# Nanobody edits against a Streptomyces DUF5615 family PIN-like protein

Target sequence: MPKSFHKHKLLFDEGMPPRRWYPRLNEHFDVKHIAHDFNMAGADDADIYDFSCKQQRIIVTINRDDFMALVGTREDAGAISVPDGHNAARVDGKLTSLLMRKTPKFFEGRLISLGGAEAKE

Starting nanobody, numbered sequentially along the chain: DVQLVESGGGLVQAGGSLRLSCAASGFTLSIYADYWGRQAPGKGREWVSGIILSNGRTAYASSVKGRFTISRDNAKNTLYLQMNNLKPEDTALYYCVKFVEIRGGGGTYSIFEAYWGQGTQVTVSS

Folding the sequences together gives this model.
């Protein structure tokens, strides 16, 4: 297997499926879910963002606009939005591929969208 | 370097109006959206209004809807916020934010990056 470039730390927001649906991500990276791993079900986006900064975790969300106004306002690890409506296996592959090729610095202060344009791969 | 400079703040009586401006320089990249935000003393930052550059669609926080109007002069690369019927609770430092969109990975993802102004003070006396 190719050597992992960096062991990214991810934080799935409440809208994401459970992390067990993403076996490739879990094999390579430190994946946590805000509701399932931290018992913060019902937390609003600002609280999730604050928590992500404290945990130094990249937020992963299907709701790009929820975090767009927050990312970059603090020293954060960044955020990734994934396409709504794609199945978990496709997201698992696409997100793993991106993270294997990018450093943590690439994401800091940024929102990276793997949106509907990703169907043009 | 990218610079965002807000102006138009000041002291105004309740019921009055102000027009804020945000002049941008040093931008060579595609701007996806412009926002106005504000921060009152002792409170967190609040999103106020935004405009999507590609289609001109606007959105407003419920607290300002019907009183504030966001607009943009593309020729001058300047963002505006017309604030009417001002209330004491509108007192805050107002700042503009520009979101830049950069395509990466041959179009397989987009990078959104925020650039912030320093802000202009609006004080509404009762």
């Amino acid at each position: 297997m190719p050597k992992s470039f960096h062991k990214h730390k991810l934080l799935f927001d409440e809208g994401m499926p459970p992390r067990r649906w993403y076996p490739r991500l879990n094999e390579h990276f430190d994946v946590k879910h805000i509701a399932h791993d931290f018992n913060m079900a019902g937390a609003d986006d600002a609280d999730i963002y604050d928590f992500s900064c404290k945990q130094q975790r990249i937020i992963v969300t299907i709701n790009r606009d929820d975090f767009m106004a927050l990312v970059g306002t603090r020293e954060d690890a960044g955020a990734i939005s994934v396409p709504d409506g794609h199945n978990a296996a496709r997201v698992d592959g696409k997100l793993t591929s991106l993270l294997m090729r990018k450093t943590p610095k690439f994401f800091e202060g940024r929102l990276i969208s793997l949106g509907g344009a990703e169907a043009k791969e | 370097d990218v610079q965002l400079v807000e102006s138009g703040g000041g002291l105004v009586q309740a019921g009055g109006s102000l027009r804020l401006s945000c002049a941008a320089s040093g931008f060579t990249l595609s701007i996806y959206a412009d926002y106005w935000g504000r921060q009152a003393p002792g409170k967190g930052r609040e999103w106020v209004s935004g405009i999507i550059l590609s289609n001109g669609r606007t959105a407003y926080a419920s607290s300002v809807k019907g009183r504030f109007t966001i607009s943009r002069d593309n020729a001058k690369n300047t963002l505006y916020l017309q604030m009417n019927n001002l209330k004491p609770e509108d007192t805050a430092l107002y700042y503009c934010v520009k979101f830049v969109e950069i395509r990466g990975g041959g179009g397989t993802y987009s990078i959104f990056e925020a650039y912030w102004g320093q802000g202009t003070q609006v004080t509404v006396s009762s």

All structures and changes in binding described here were computed by a model that scores predicted interfaces, rather than measured.

## Trial 1: F99L and Y109P

The CDR3 edits F99L and Y109P made the nanobody less likely to bind, by the model. F99 had rested on target M68 and A69, while Y109 had packed against target L98, K102, F106 and I112 and hydrogen-bonded to K102. The variant could not be placed confidently. Proline lacks the ring's reach and restricts the backbone, a plausible cause, although the edits were not separated.

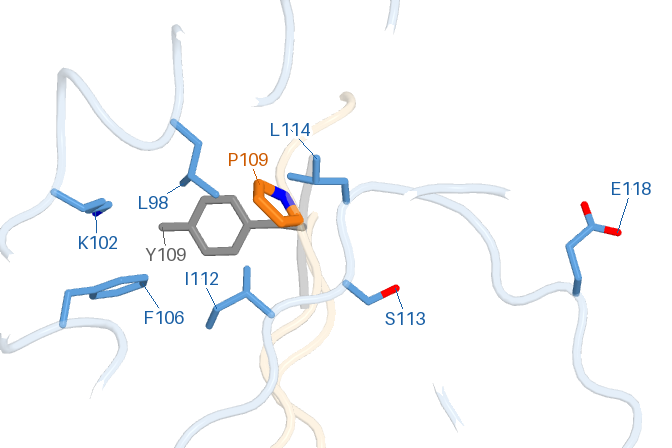
Y109P near target L98, K102, F106 and I112, with the old side chain gray, the new one orange and target residues blue. In every panel, a dashed line is a polar contact in that particular model; the text goes by what most predictions agree on, which may be fewer bonds.

## Trial 2: G107K and E113D

G107K with E113D, both in CDR3, scored level with the incumbent, which was retained. Neither residue at binder position 107 held a steady contact. D113 lost the glutamate's packing against target R110 but kept the salt bridge, suggesting that charge mattered more than length.

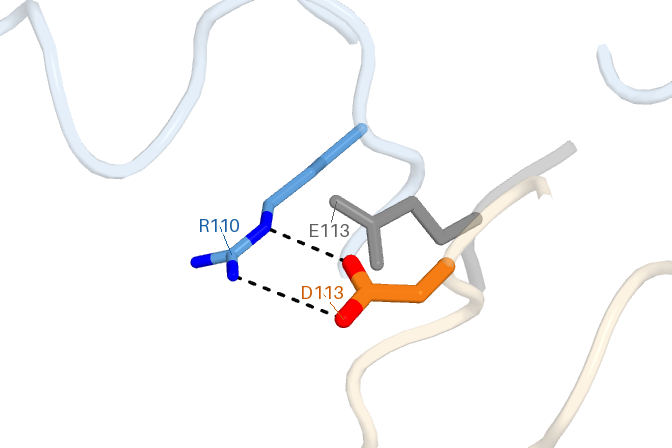
E113D beside target R110.

## Trial 3: A114P

A114P in CDR3 was expected to help, and the variant became the incumbent. The alanine had grazed target V71, the proline grazed target G109, and binder E113 stopped packing on target R110. These contacts did not explain the gain; proline may have stiffened the loop in a useful shape.

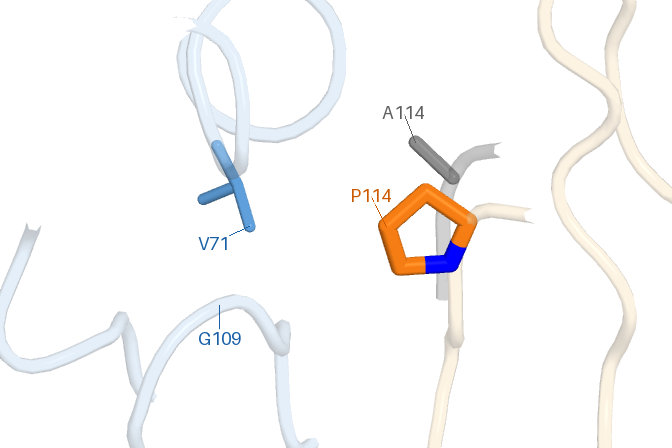
A114P near target V71 and G109.

## Trial 4: E113Y

E113Y was inferior to the incumbent by the score. The tyrosine packed on target R110 but could not form the salt bridge. Although binder Y32 gained packing on target D65, losing the charge pair probably outweighed it, consistent with the earlier tolerance of aspartate.

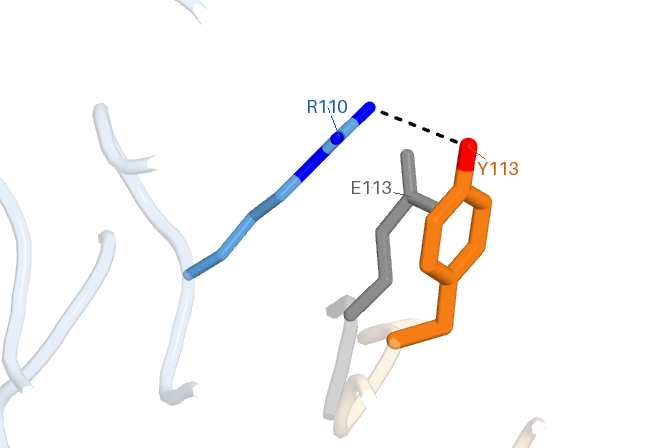
E113Y beside target R110.

## Trial 5: F99Q and I111V

Together, F99Q and I111V left predicted binding about the same and were not adopted. Glutamine packed on target M68 as phenylalanine had, and valine preserved the CDR3 isoleucine's contacts with target F106, R110 and I112. Binder position 99 apparently did not require a ring.

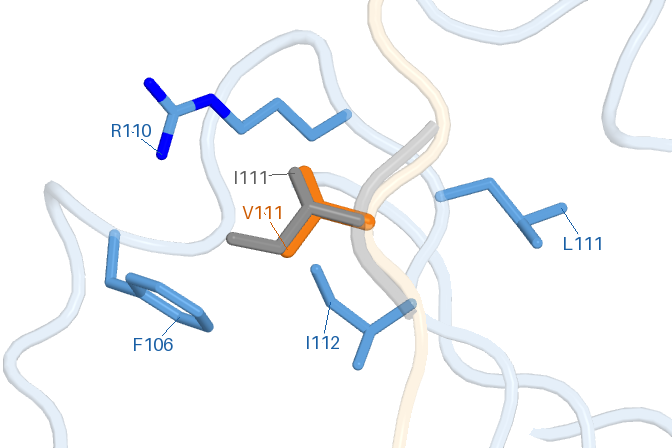
I111V among target F106, R110, L111 and I112.

## Trial 6: T108I and I111V

Pairing T108I with I111V in CDR3 was expected to hurt. T108 had only brushed target L114, whereas I108 made a backbone hydrogen bond with target G115. This time, however, V111 lost target F106. Since I111V had been tolerated in another pairing, the cost may have come from T108I or from the combination.

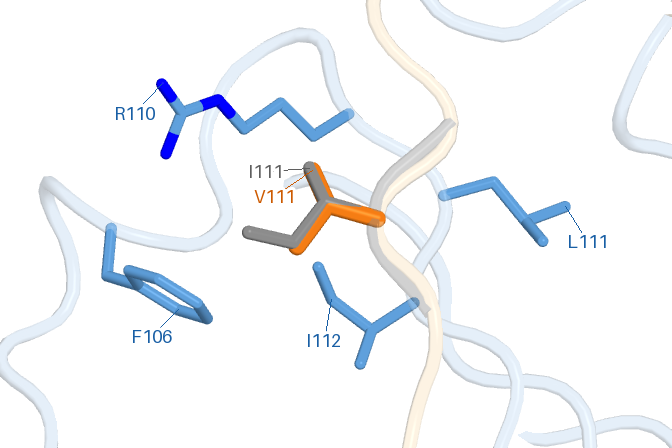
I111V with target F106, R110, L111 and I112.

## Trial 7: Y109D

With Y109D alone, the nanobody was far less likely to bind, by the model. The incumbent's tyrosine lay on target L98, F106, I112 and L114 and hydrogen-bonded to K102; with aspartate, no reliable pose emerged. A short, charged side chain probably could not cover this hydrophobic patch, even with a lysine nearby.

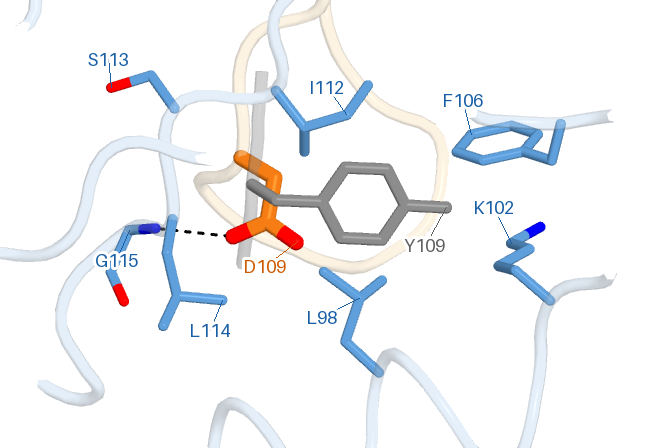
Y109D near target L98, K102, F106, I112 and L114.

## Trial 8: T108R and P114A

T108R and P114A produced a design inferior by the score. R108 replaced a glancing contact with target L114 by a backbone hydrogen bond to target G115, and A114 brushed target V71 instead of G109. Binder E113 regained packing on target R110, but binder F112 lost target R64. Undoing the favorable proline probably contributed, leaving the arginine's own effect uncertain.

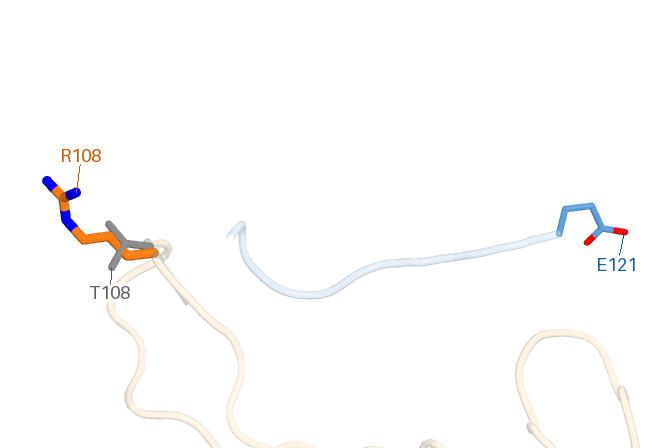
T108R with target E121.

## Trial 9: Y32W and I111L

Y32W in CDR1, combined with I111L, was expected to hurt greatly. Y32 had hydrogen-bonded to target R64 and D65 and packed on R64 and M68, while I111 had lain against target F106, R110 and I112. The resulting complex was too uncertain to interpret. Tryptophan lacks the hydroxyl and leucine branches differently, so either could have spoiled a close fit.

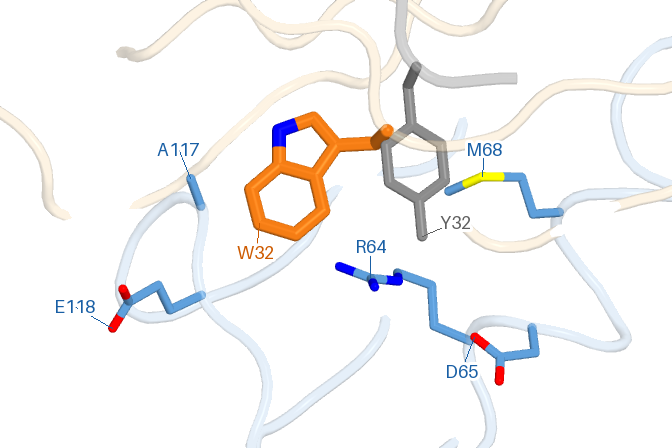
Y32W near target R64, D65 and M68.

## Trial 10: Y35W and Y109I

The score barely distinguished Y35W with Y109I from the incumbent, which stayed. In CDR1, W35 kept the packing on target M68 and A69 but lost a hydrogen bond to the A69 backbone. I109 retained target I112 and L114 while giving up L98, F106 and the K102 hydrogen bond, and binder E113 gained packing on target R110. Hydrophobic character at binder position 109 may have sufficed, unless the tryptophan masked a loss.

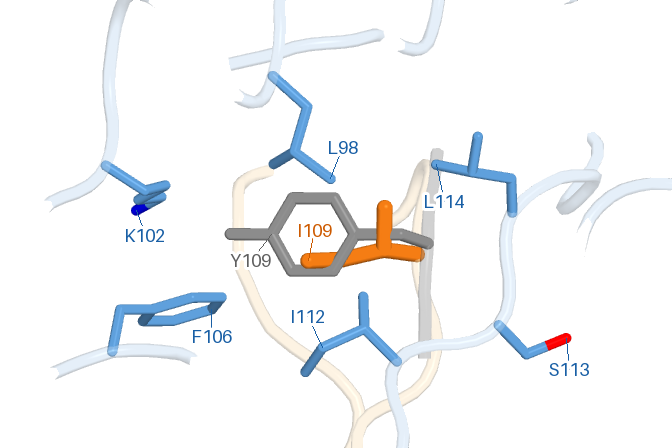
Y109I near target L98, K102, F106, I112 and L114.

## Trial 11: Y32K and Y109S

Y32K and Y109S left the design far less likely to bind, by the model. No dependable pose replaced the two tyrosines' contacts, around target R64, D65 and M68 and on the hydrophobic patch. Lysine might have been repelled by target R64, and serine was probably too small and polar for the patch, but their effects could not be separated.

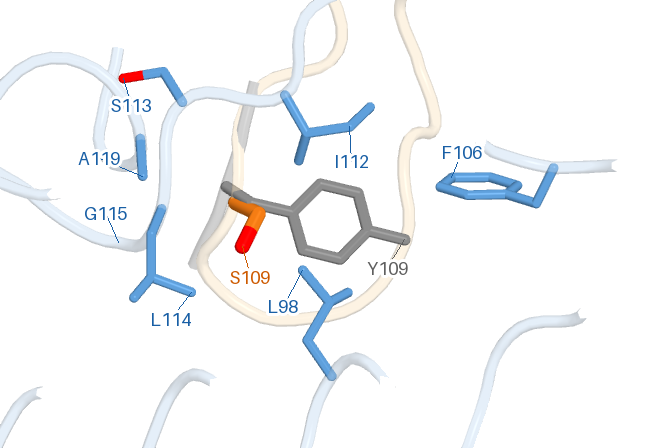
Y109S near target L98, F106, I112 and L114.

## Trial 12: I52E and I111T

I52E in CDR2 with I111T was markedly inferior by the score. I52 had hardly reached target D65, whereas E52 formed a salt bridge with target R64. The hydrogen bond to D65 passed from binder Y32 to Y35, and T111 kept target F106 and I112 but lost R110. A hydroxyl against nonpolar residues, or an acid near target D65, may have cost more than the salt bridge supplied.

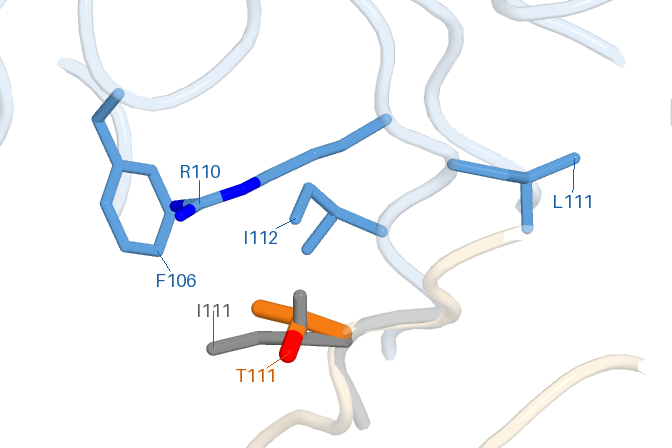
I111T among target F106, R110, L111 and I112.

## Trial 13: F99I and T108F

F99I and T108F made binding more likely, by the model, and both were carried forward. I99 kept the contact with target M68. Where threonine had skimmed target L114, F108 packed on target K94, L98, L114, E118 and A119 and formed the G115 backbone hydrogen bond. Binder Y109 and E113 also gained packing on target K102 and R110, respectively. Because I108 and R108 had made the same backbone bond in poorer designs, aromatic packing was a likelier explanation, though F99I may have contributed.

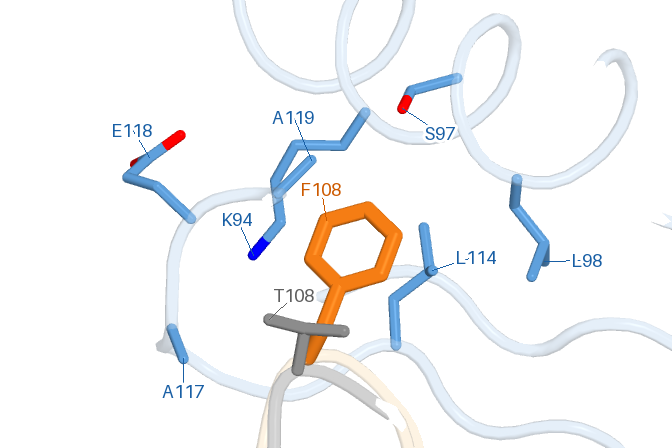
T108F among target K94, L98, L114, E118 and A119.

## Trial 14: I99E and S110H

The CDR3 pair I99E and S110H was expected to hurt severely. E99 still packed on target M68, and H110 kept the serine's backbone hydrogen bond with target S113 while adding packing on G116. Binder F108, however, lost target L98, E118 and A119. The bulkier histidine may have shifted the loop, or a charge against methionine may have been costly, since neutral glutamine had been tolerated there.

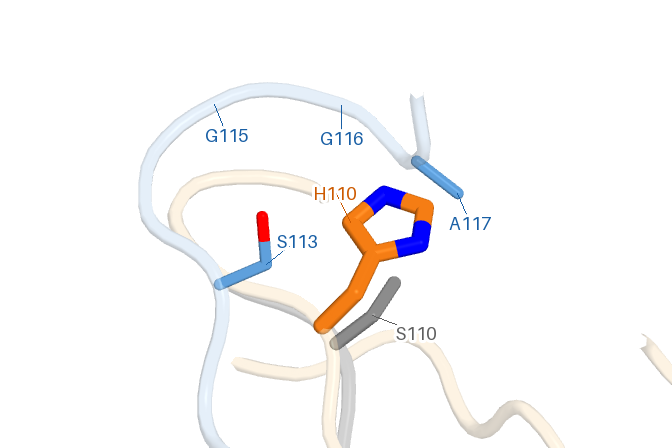
S110H near target S113, G115 and G116.

## Trial 15: F108E and S110G

By the score, F108E with S110G was inferior to the incumbent. E108 exchanged all the ring's packing for a salt bridge with target R101. The backbone bonds to target G115 and S113 survived, but binder Y109 lost target L114 and binder F112 lost target R64. The charge pair apparently did not repay the lost packing, and glycine may also have loosened the loop.

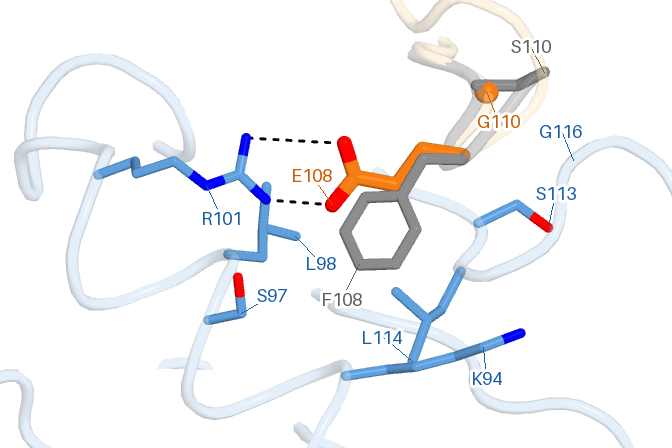
F108E and S110G near target K94, L98, R101, S113 and L114.

## Trial 16: Y35G and G104V

Y35G with the CDR3 edit G104V was superior by the score and became the incumbent. Glycine gave up the tyrosine's packing on target M68 and A69, and neither residue at binder position 104 made steady contact. Framework R45 exchanged packing on target T73 for hydrogen bonds to the G72 and T73 backbone. Binder I52 gained packing on target D65, while binder F108 lost target L98 and L114. Removing the ring may have let the nanobody settle differently, although neither edit was tested alone.

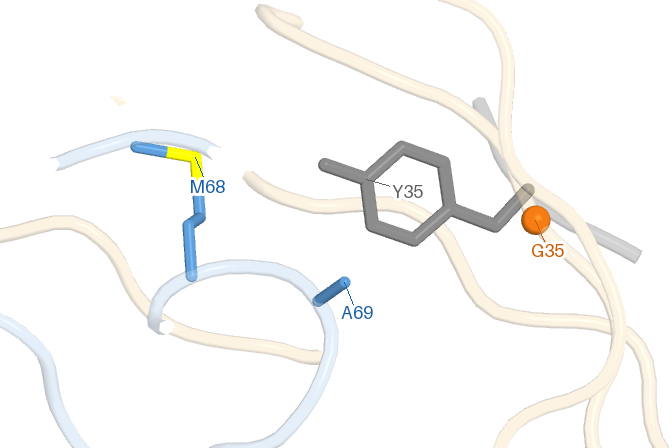
Y35G beside target M68 and A69.

## Trial 17: G107E and F112L

G107E and F112L, both in CDR3, made the design much less likely to bind, by the model. G107 had lightly touched target G115 and G116. F112 had packed on target R64, M68, L111 and S113, with a backbone hydrogen bond to L111. The variant had no trustworthy pose. Leucine may have underfilled the ring's site, or glutamate may have crowded the target loop.

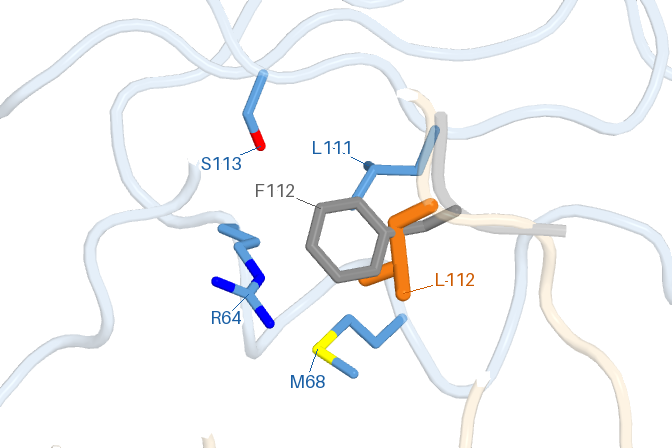
F112L near target R64, M68, L111 and S113.

## The final design

The best design came from trial 16 and carried Y35G, F99I, G104V, T108F and A114P. It was far superior to the start by the score, with a confidently predicted interface.

Final sequence: DVQLVESGGGLVQAGGSLRLSCAASGFTLSIYADGWGRQAPGKGREWVSGIILSNGRTAYASSVKGRFTISRDNAKNTLYLQMNNLKPEDTALYYCVKIVEIRVGGGFYSIFEPYWGQGTQVTVSS

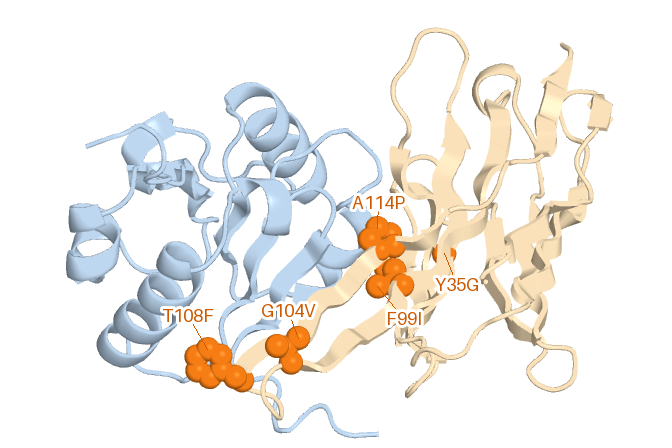
The final complex, with the target pale blue, the nanobody pale orange and side chains differing from the start as orange spheres.

## What the predictions favored

The predictions favored a CDR3 lying along the target strand from R110 to L114, with backbone hydrogen bonds from binder F108, S110 and F112 to target G115, S113 and L111. Its preferred side chains were an aromatic at 108 beside target K94, a large hydrophobic group at 109 over target L98, F106, I112 and L114, and isoleucine at 111 against target F106, R110 and I112. They also included phenylalanine at 112 near target R64 and M68, an acid at 113 for target R110, and proline at 114.

Elsewhere, the best design used an uncharged residue at 99 against target M68, Y32 bonded to target R64 and D65, and glycine at 35 alongside valine at 104. Framework R45, W47 and W116 engaged the target from A69 to R74.

The clearest things to avoid were aspartate at binder position 109 and loss of the acid at 113. Evidence from paired edits also argued against replacing binder Y32, S110 or F112, putting leucine or threonine at 111, or trading nonpolar packing for new salt bridges.